User: What surface does this minibinder cover on its target, a toxin from Capnocytophaga?

Target: MNYKFKATPNFAKELKTLAKKYKSLKQDIEELKKEYEENPLLGNSLGGGYRKIRLKISSKKQGKRGGARVITHEVILNIATDEETTSVLLISIYDKSDFSTIDITPFKDFVKEYREQEEENLKNK

Starting binder: QRFKSLAARWKRRLQLFRIFQRVAEEEGLPPVASDPETSRIFMEVLDEAEEEDLSDEEAEAVARELIRRAQQ

This is the structural model for those sequences.
Amino acid sequence: MNYKFKATPNFAKELKTLAKKYKSLKQDIEELKKEYEENPLLGNSLGGGYRKIRLKISSKKQGKRGGARVITHEVILNIATDEETTSVLLISIYDKSDFSTIDITPFKDFVKEYREQEEENLKNK
Amino acid sequence: QRFKSLAARWKRRLQLFRIFQRVAEEEGLPPVASDPETSRIFMEVLDEAEEEDLSDEEAEAVARELIRRAQQ
Repeated sequence: MNYKFKATPNFAKELKTLAKKYKSLKQDIEELKKEYEENPLLGNSLGGGYRKIRLKISSKKQGKRGGARVITHEVILNIATDEETTSVLLISIYDKSDFSTIDITPFKDFVKEYREQEEENLKNK
Repeated sequence: QRFKSLAARWKRRLQLFRIFQRVAEEEGLPPVASDPETSRIFMEVLDEAEEEDLSDEEAEAVARELIRRAQQ
């Protein structure tokens, strides 16, 4: 199974902001990607290919419960050349201590429009 | 201005994404998901719009300005 991770501009902006506060965070994300590839059931399914994944922030001094959350969306892409690729879109990252509840409805409209652009581009290859 | 919830932040960002995509198309740029440069410009629009709490009209104007600067 091949995996392709891509960050939305929103995720990149959120990661940049949080990484100023927690210097380990970029490395923590790289470890998350490896863990995701090793464990296809990582995190909690939110339905429709969405997941909420708990991420420990290695440089955070306070308890383990103060970790981050990462929202992802995955689809399987049929690539004309060979194997199926699982496309994992990194949608949002937030510090759990800043937000206690999440509604993914606004993510769904964004992701639908973003994925339509992505799929159209692949067809032109 | 800060948002009280993650959902409110994302609702505004979806609005900004749609504004930007329309302006980008009008200015001849590829879609955000298809082009790293378009994506970078959108991230700058997000930064400005959220820092200054821009209206839709102001965000549109910023989007046009940033796109035109990038195309020179």

Model: It covers a mostly helical surface formed by target residues from Pro9 to Glu14 and from Thr105 to Asn121, plus nearby strands and a loop. The 72-residue binder meets it with its first two helices and the loop between them. All structures and binding outcomes here are computed predictions, not measurements.

User: Call the best design so far the parent. What does the mutation R18N do to the starting binder?

Model: Computed binding goes down. Binder Arg18, in the first helix, forms a salt bridge with target Glu113, which a short, neutral asparagine cannot replace. That is a likely cause, though the candidate has no reliable placement.

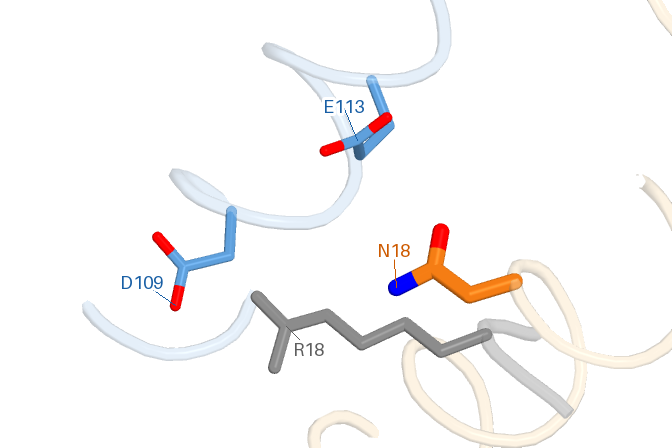
R18N beside target Asp109 and Glu113, with the old side chain gray, the new one orange and target residues blue. These views use one predicted model apiece and draw its polar contacts as dashes; the discussion ignores those that don't recur across predictions.

User: And F42I, in the second helix?

Model: It underperforms in silico. Binder Phe42 rests against target Pro9, and a branched isoleucine may cover proline less well than a flat ring does. The new contacts are uncertain.

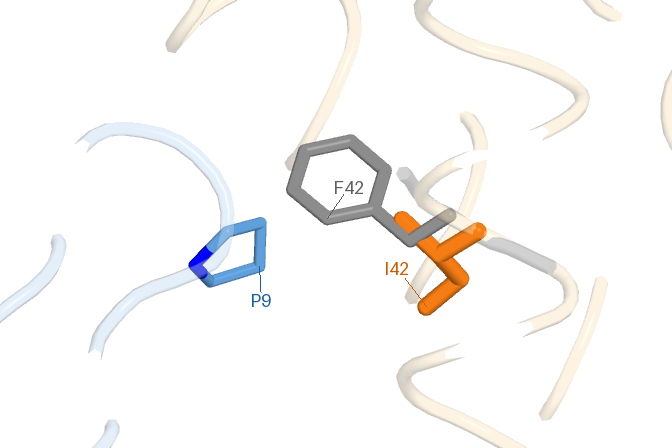
F42I with target Pro9.

User: What about K11Y with F42Y?

Model: Computed binding goes up, making this candidate the parent. In the binder's first helix, Tyr11 lies against target Pro106, which lysine only grazes. Binder Tyr42 keeps the contact with target Pro9 and adds a hydrogen bond to Asn10. Binder Trp10 also gains a hydrogen bond to target Ser92. Either mutation could be responsible.

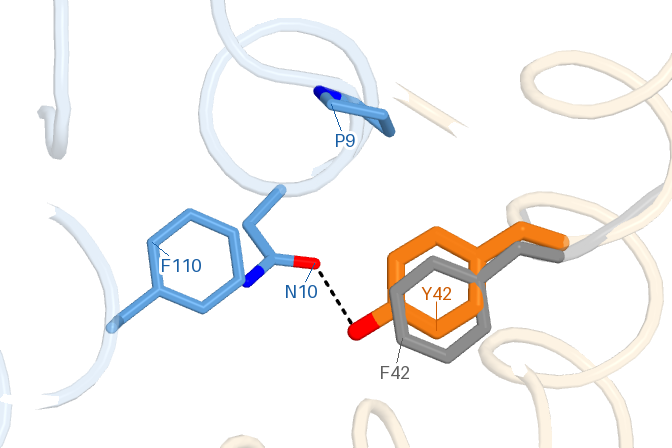
F42Y with target Pro9, Asn10 and Phe110.

User: How does F17S with A33K fare?

Model: The pair is predicted to be very harmful. In the parent, Phe17 touches target Phe110, while loop residue Ala33 sits against target Tyr114 and hydrogen-bonds through its backbone to Lys6 and Gln117. Serine probably sacrifices hydrophobic contact and lysine may crowd the loop, but no dependable pose confirms either.

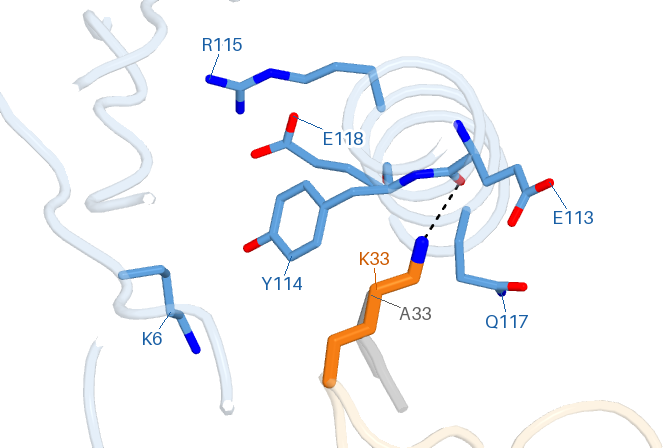
A33K among target Lys6, Tyr114 and Gln117.

User: And R12K with Y42F?

Model: They are predicted to be harmless, with no real gain, so the parent stays. Binder position 12 makes no lasting contact either way. Phe42 still touches target Pro9 but lacks the hydrogen bond to Asn10, which suggests that the tyrosine hydroxyl adds little.

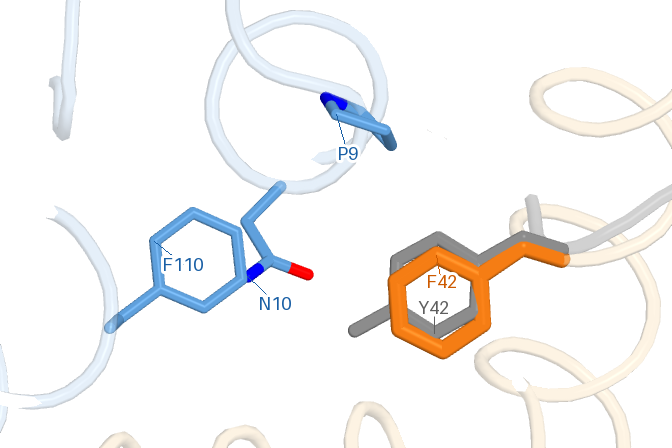
Y42F beside target Pro9, Asn10 and Phe110.

User: What happens with R9D and M43R?

Model: Computed binding drops steeply. Binder Arg9 lies against target Phe99, and binder Met43 against target Pro9 and Ala12. Aspartate lacks arginine's reach, and Arg43 brings charge to a nonpolar patch. Either could hurt, and the candidate's position is unresolved.

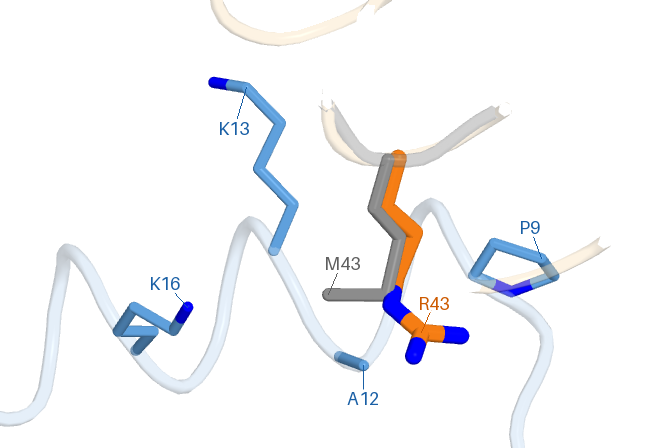
M43R laid onto the parent's pose, near target Pro9, Ala12, Lys13 and Lys16.

User: How about W10L with F17V?

Model: This candidate underperforms badly in silico. Binder Trp10 nestles among target Ile91, Pro106, Phe107 and Phe110, with hydrogen bonds to Glu14 and Ser92. Binder Phe17 also meets target Phe110. Smaller side chains probably leave this hydrophobic patch underfilled, although their contacts cannot be assigned.

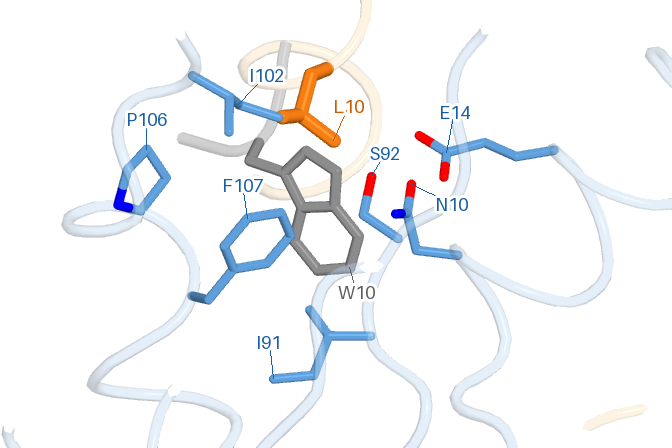
W10L among target Glu14, Ile91, Ser92, Pro106 and Phe107.

User: And L6I with V32Y?

Model: Computed binding falls. Binder Leu6 touches target Tyr94, Phe99, Ile102 and Phe107. In the binder's loop, Val32 touches target Pro9 and makes a backbone hydrogen bond to Gln117. Altered branching or added bulk could spoil these fits, but the pose is too uncertain to tell.

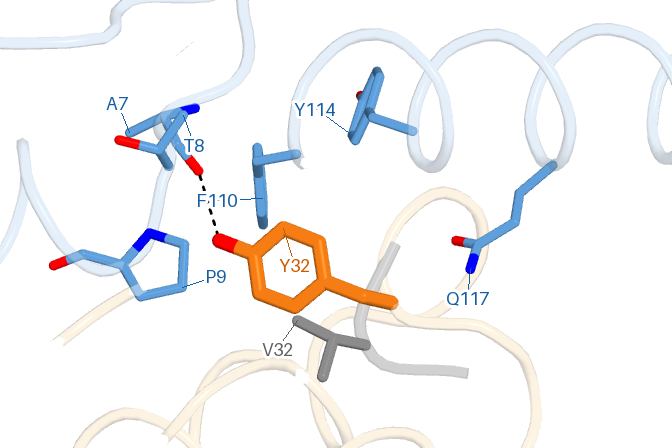
V32Y near target Pro9, Phe110, Tyr114 and Gln117.

User: What do A33Q and M43V do?

Model: Together they are predicted to be harmful. Binder Gln33 hydrogen-bonds to the backbone of target Tyr114, but the loop loses its own backbone bonds to target Lys6 and Gln117. The shorter binder Val43 reaches target Pro9 but not Ala12. The new bond apparently cannot offset the losses.

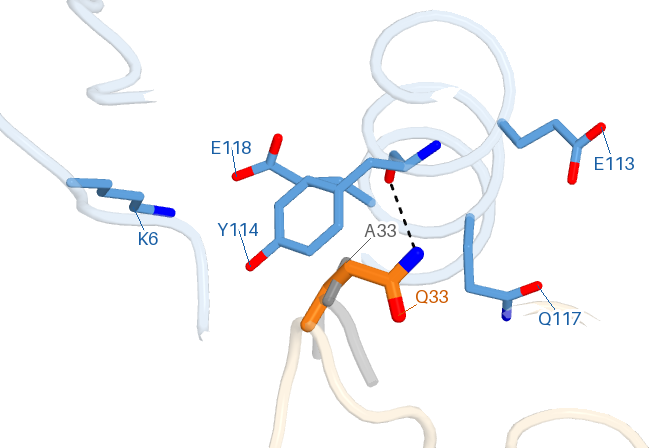
A33Q with target Lys6, Tyr114 and Gln117.

User: And A33I with L46K?

Model: Computed binding goes down sharply. In the second helix, binder Leu46 leans on target Asn10 and Lys13, so a lysine there may face repulsion. Isoleucine may also disturb the loop's backbone bonds. Both are inferences, since no clear bound arrangement emerges.

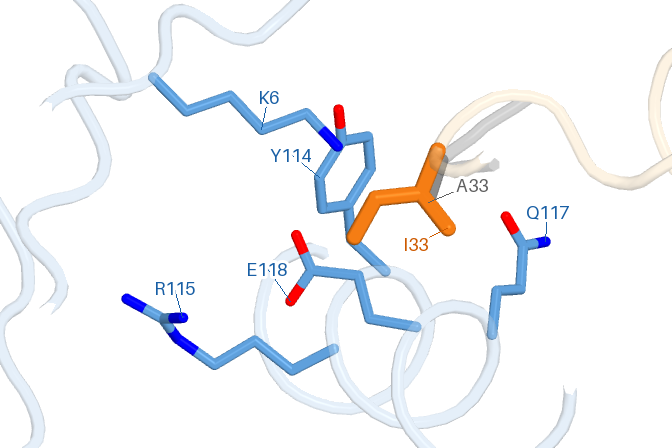
A33I laid onto the parent's pose, near target Lys6, Tyr114 and Gln117.

User: What about R13Q with E25K, both in the first helix?

Model: The pair is predicted to be helpful and is carried forward. Binder Arg13 forms a salt bridge with target Glu14 but sits near the positive Lys13. Neutral Gln13 instead hydrogen-bonds to target Asn10, plausibly easing repulsion. Elsewhere, binder Gln21 gains a hydrogen bond to target Gln117. Binder position 25 has no persistent contact before or after, though it could contribute indirectly.

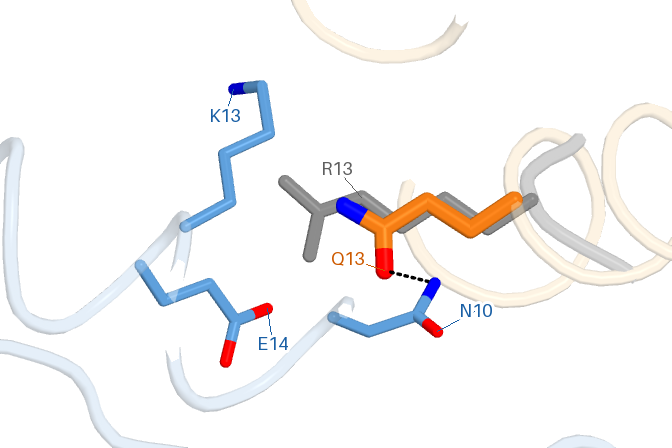
R13Q beside target Asn10, Lys13 and Glu14.

User: And Q21S alone?

Model: It outperforms the parent in silico and replaces it. Serine keeps the hydrogen bond to target Gln117. Binder Phe17 now also touches target Glu113 and Gln117, and binder Val32 recovers a backbone bond to Gln117 lost in the previous step. The shorter side chain may let the first helix and loop settle closer.

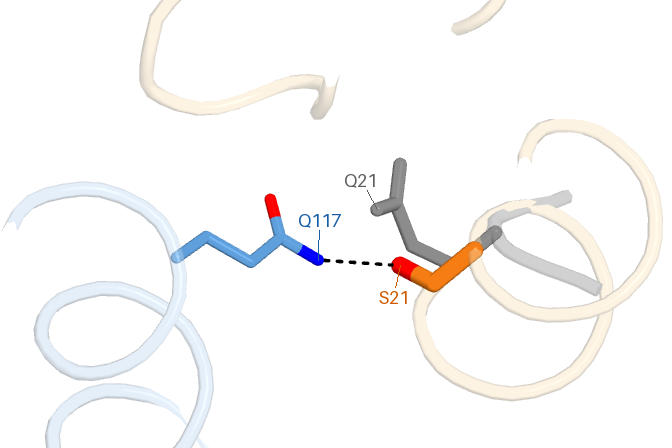
Q21S with target Gln117.

User: How does S5L with A33F do?

Model: Computed binding falls a long way. Binder position 5 only brushes target Phe99 either way. Binder Phe33 meets target Phe110, Glu113 and Tyr114, but the backbone bonds to Lys6 and Gln117 disappear, suggesting that the ring displaces the loop.

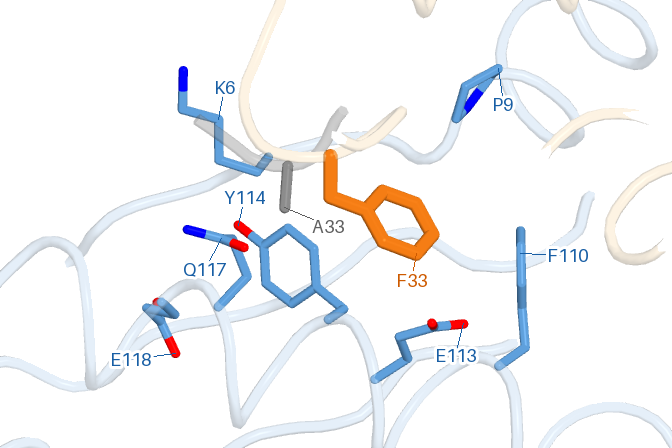
A33F among target Lys6, Phe110, Glu113, Tyr114 and Gln117.

User: What about W10I with L46G?

Model: The candidate underperforms in silico. Binder Ile10 retains only target Pro106 and Phe107, losing tryptophan's wider reach and hydrogen bonds. Binder Gly46 makes a backbone hydrogen bond to target Lys13 but has no side chain to replace leucine's packing. Both losses may matter.

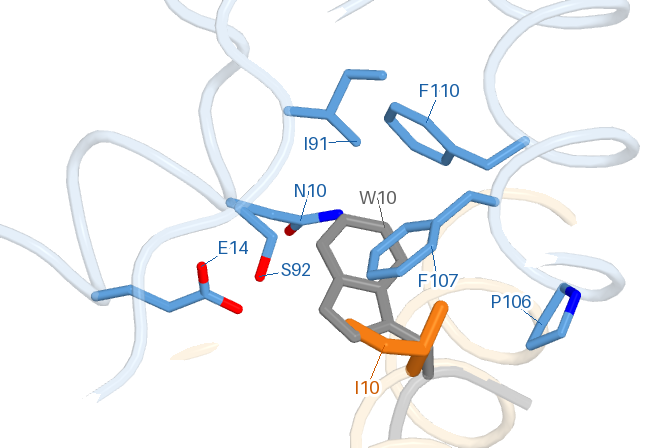
W10I with target Ile91, Ser92, Pro106, Phe107 and Phe110.

User: And L6I by itself?

Model: It is predicted to be strongly harmful. Binder Ile6 still touches target Tyr94 and Phe99 but no longer reaches Phe107. Leucine and isoleucine are the same size, so shape is the likely cause: branching nearer the backbone seems to fit this aromatic cluster poorly.

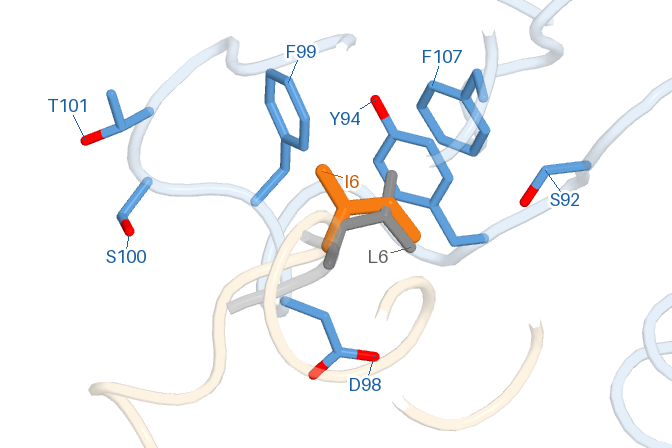
L6I among target Tyr94, Phe99 and Phe107.

User: What comes of R18Y with A33Y?

Model: There is a large drop in computed binding. Binder Tyr18 gives up the salt bridge and merely skims target Asp109 and Glu113. Binder Tyr33 contacts target Phe110 and Tyr114 without alanine's backbone bonds. Each mutation removes a polar anchor, so neither can be singled out.

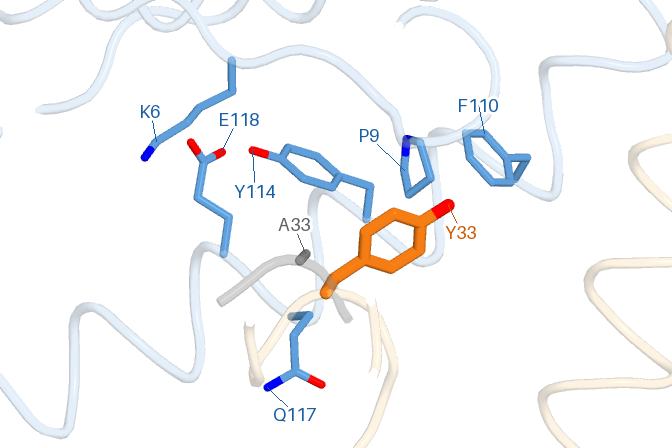
A33Y near target Lys6, Phe110, Tyr114 and Gln117.

User: And V62I, in the third helix?

Model: Computed binding is essentially unchanged, and the parent keeps valine. Neither side chain makes steady contact with the target, which probably explains the tolerance.

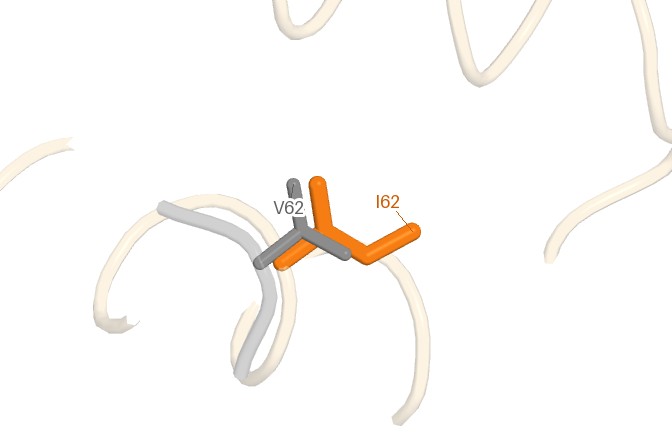
V62I, with no target residue close enough to draw.

User: How about F3V with A33L?

Model: This candidate greatly underperforms in silico. Binder position 3 trades a glancing contact with target Phe99 for one with Asp98. Binder Leu33 touches target Pro9 and Tyr114 but loses the backbone bonds, and binder Phe17 loses contact with target Glu113. Crowding at the loop is again plausible, though not isolated.

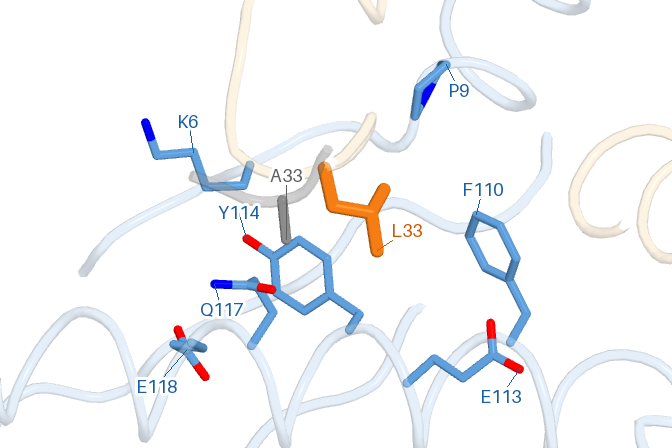
A33L among target Lys6, Pro9, Tyr114 and Gln117.

User: What does Y42Q do?

Model: It is predicted to be harmful. Binder Gln42 still meets target Pro9 but neither touches nor hydrogen-bonds to Asn10. Since phenylalanine is tolerated here and isoleucine also underperforms, the missing aromatic ring is a likelier cause than the missing bond.

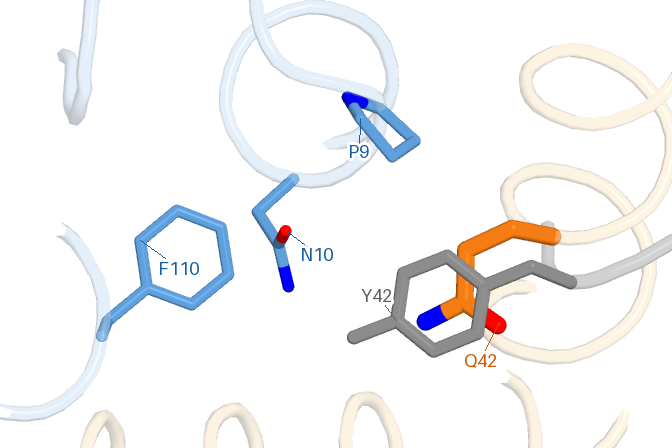
Y42Q beside target Pro9, Asn10 and Phe110.

User: Which design is best overall?

Model: The Q21S candidate, which also carries K11Y, R13Q, E25K and F42Y. Its predicted binding is far better than the starting binder's, and its interface is modelled with confidence.

Final binder: QRFKSLAARWYRQLQLFRIFSRVAKEEGLPPVASDPETSRIYMEVLDEAEEEDLSDEEAEAVARELIRRAQQ

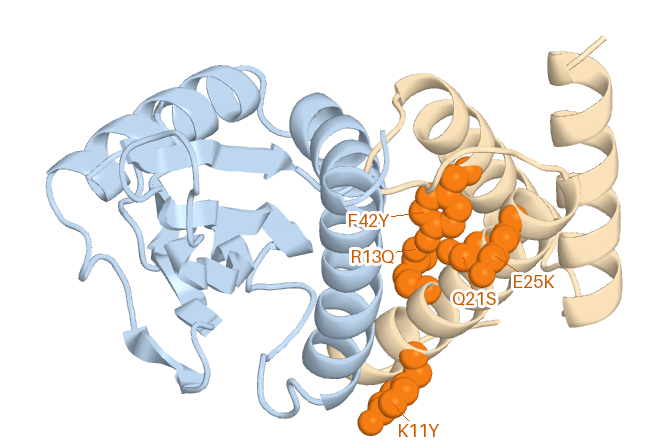
The whole final complex, with the target pale blue, the binder pale orange and side chains that differ from the start as orange spheres.

User: So what does this target want from a binder?

Model: The predictions favor a closely fitted hydrophobic face on the first helix: Leu6 against target Tyr94, Phe99 and Phe107, Trp10 stretching from target Ser92 to Phe110, Tyr11 on target Pro106, and Leu14 and Phe17 on target Phe110. Around that face, they favor positive Arg18 opposite target Glu113, small polar Ser21 by target Gln117, and neutral Gln13 near target Asn10 and Lys13.

In the loop, they favor a small Ala33 whose backbone can bond to target Lys6 and Gln117. On the second helix, they favor an aromatic ring at position 42 over target Pro9, with nonpolar Met43 and Leu46 alongside. Binder Asp47 and Glu50 form salt bridges with target Lys13, though they, like Leu14, are never varied.

The evidence is cleanest at binder positions 6, 18, 21 and 42, where mutations appear alone; the other preferences rest on pairs. The predictions argue against isoleucine at position 6, shrinking the aromatics at 10 and 17, losing the charge at 18 or the ring at 42, and adding positive charge at 43 or 46. Every candidate with a larger residue at position 33 underperforms in silico, even when that side chain finds new contacts.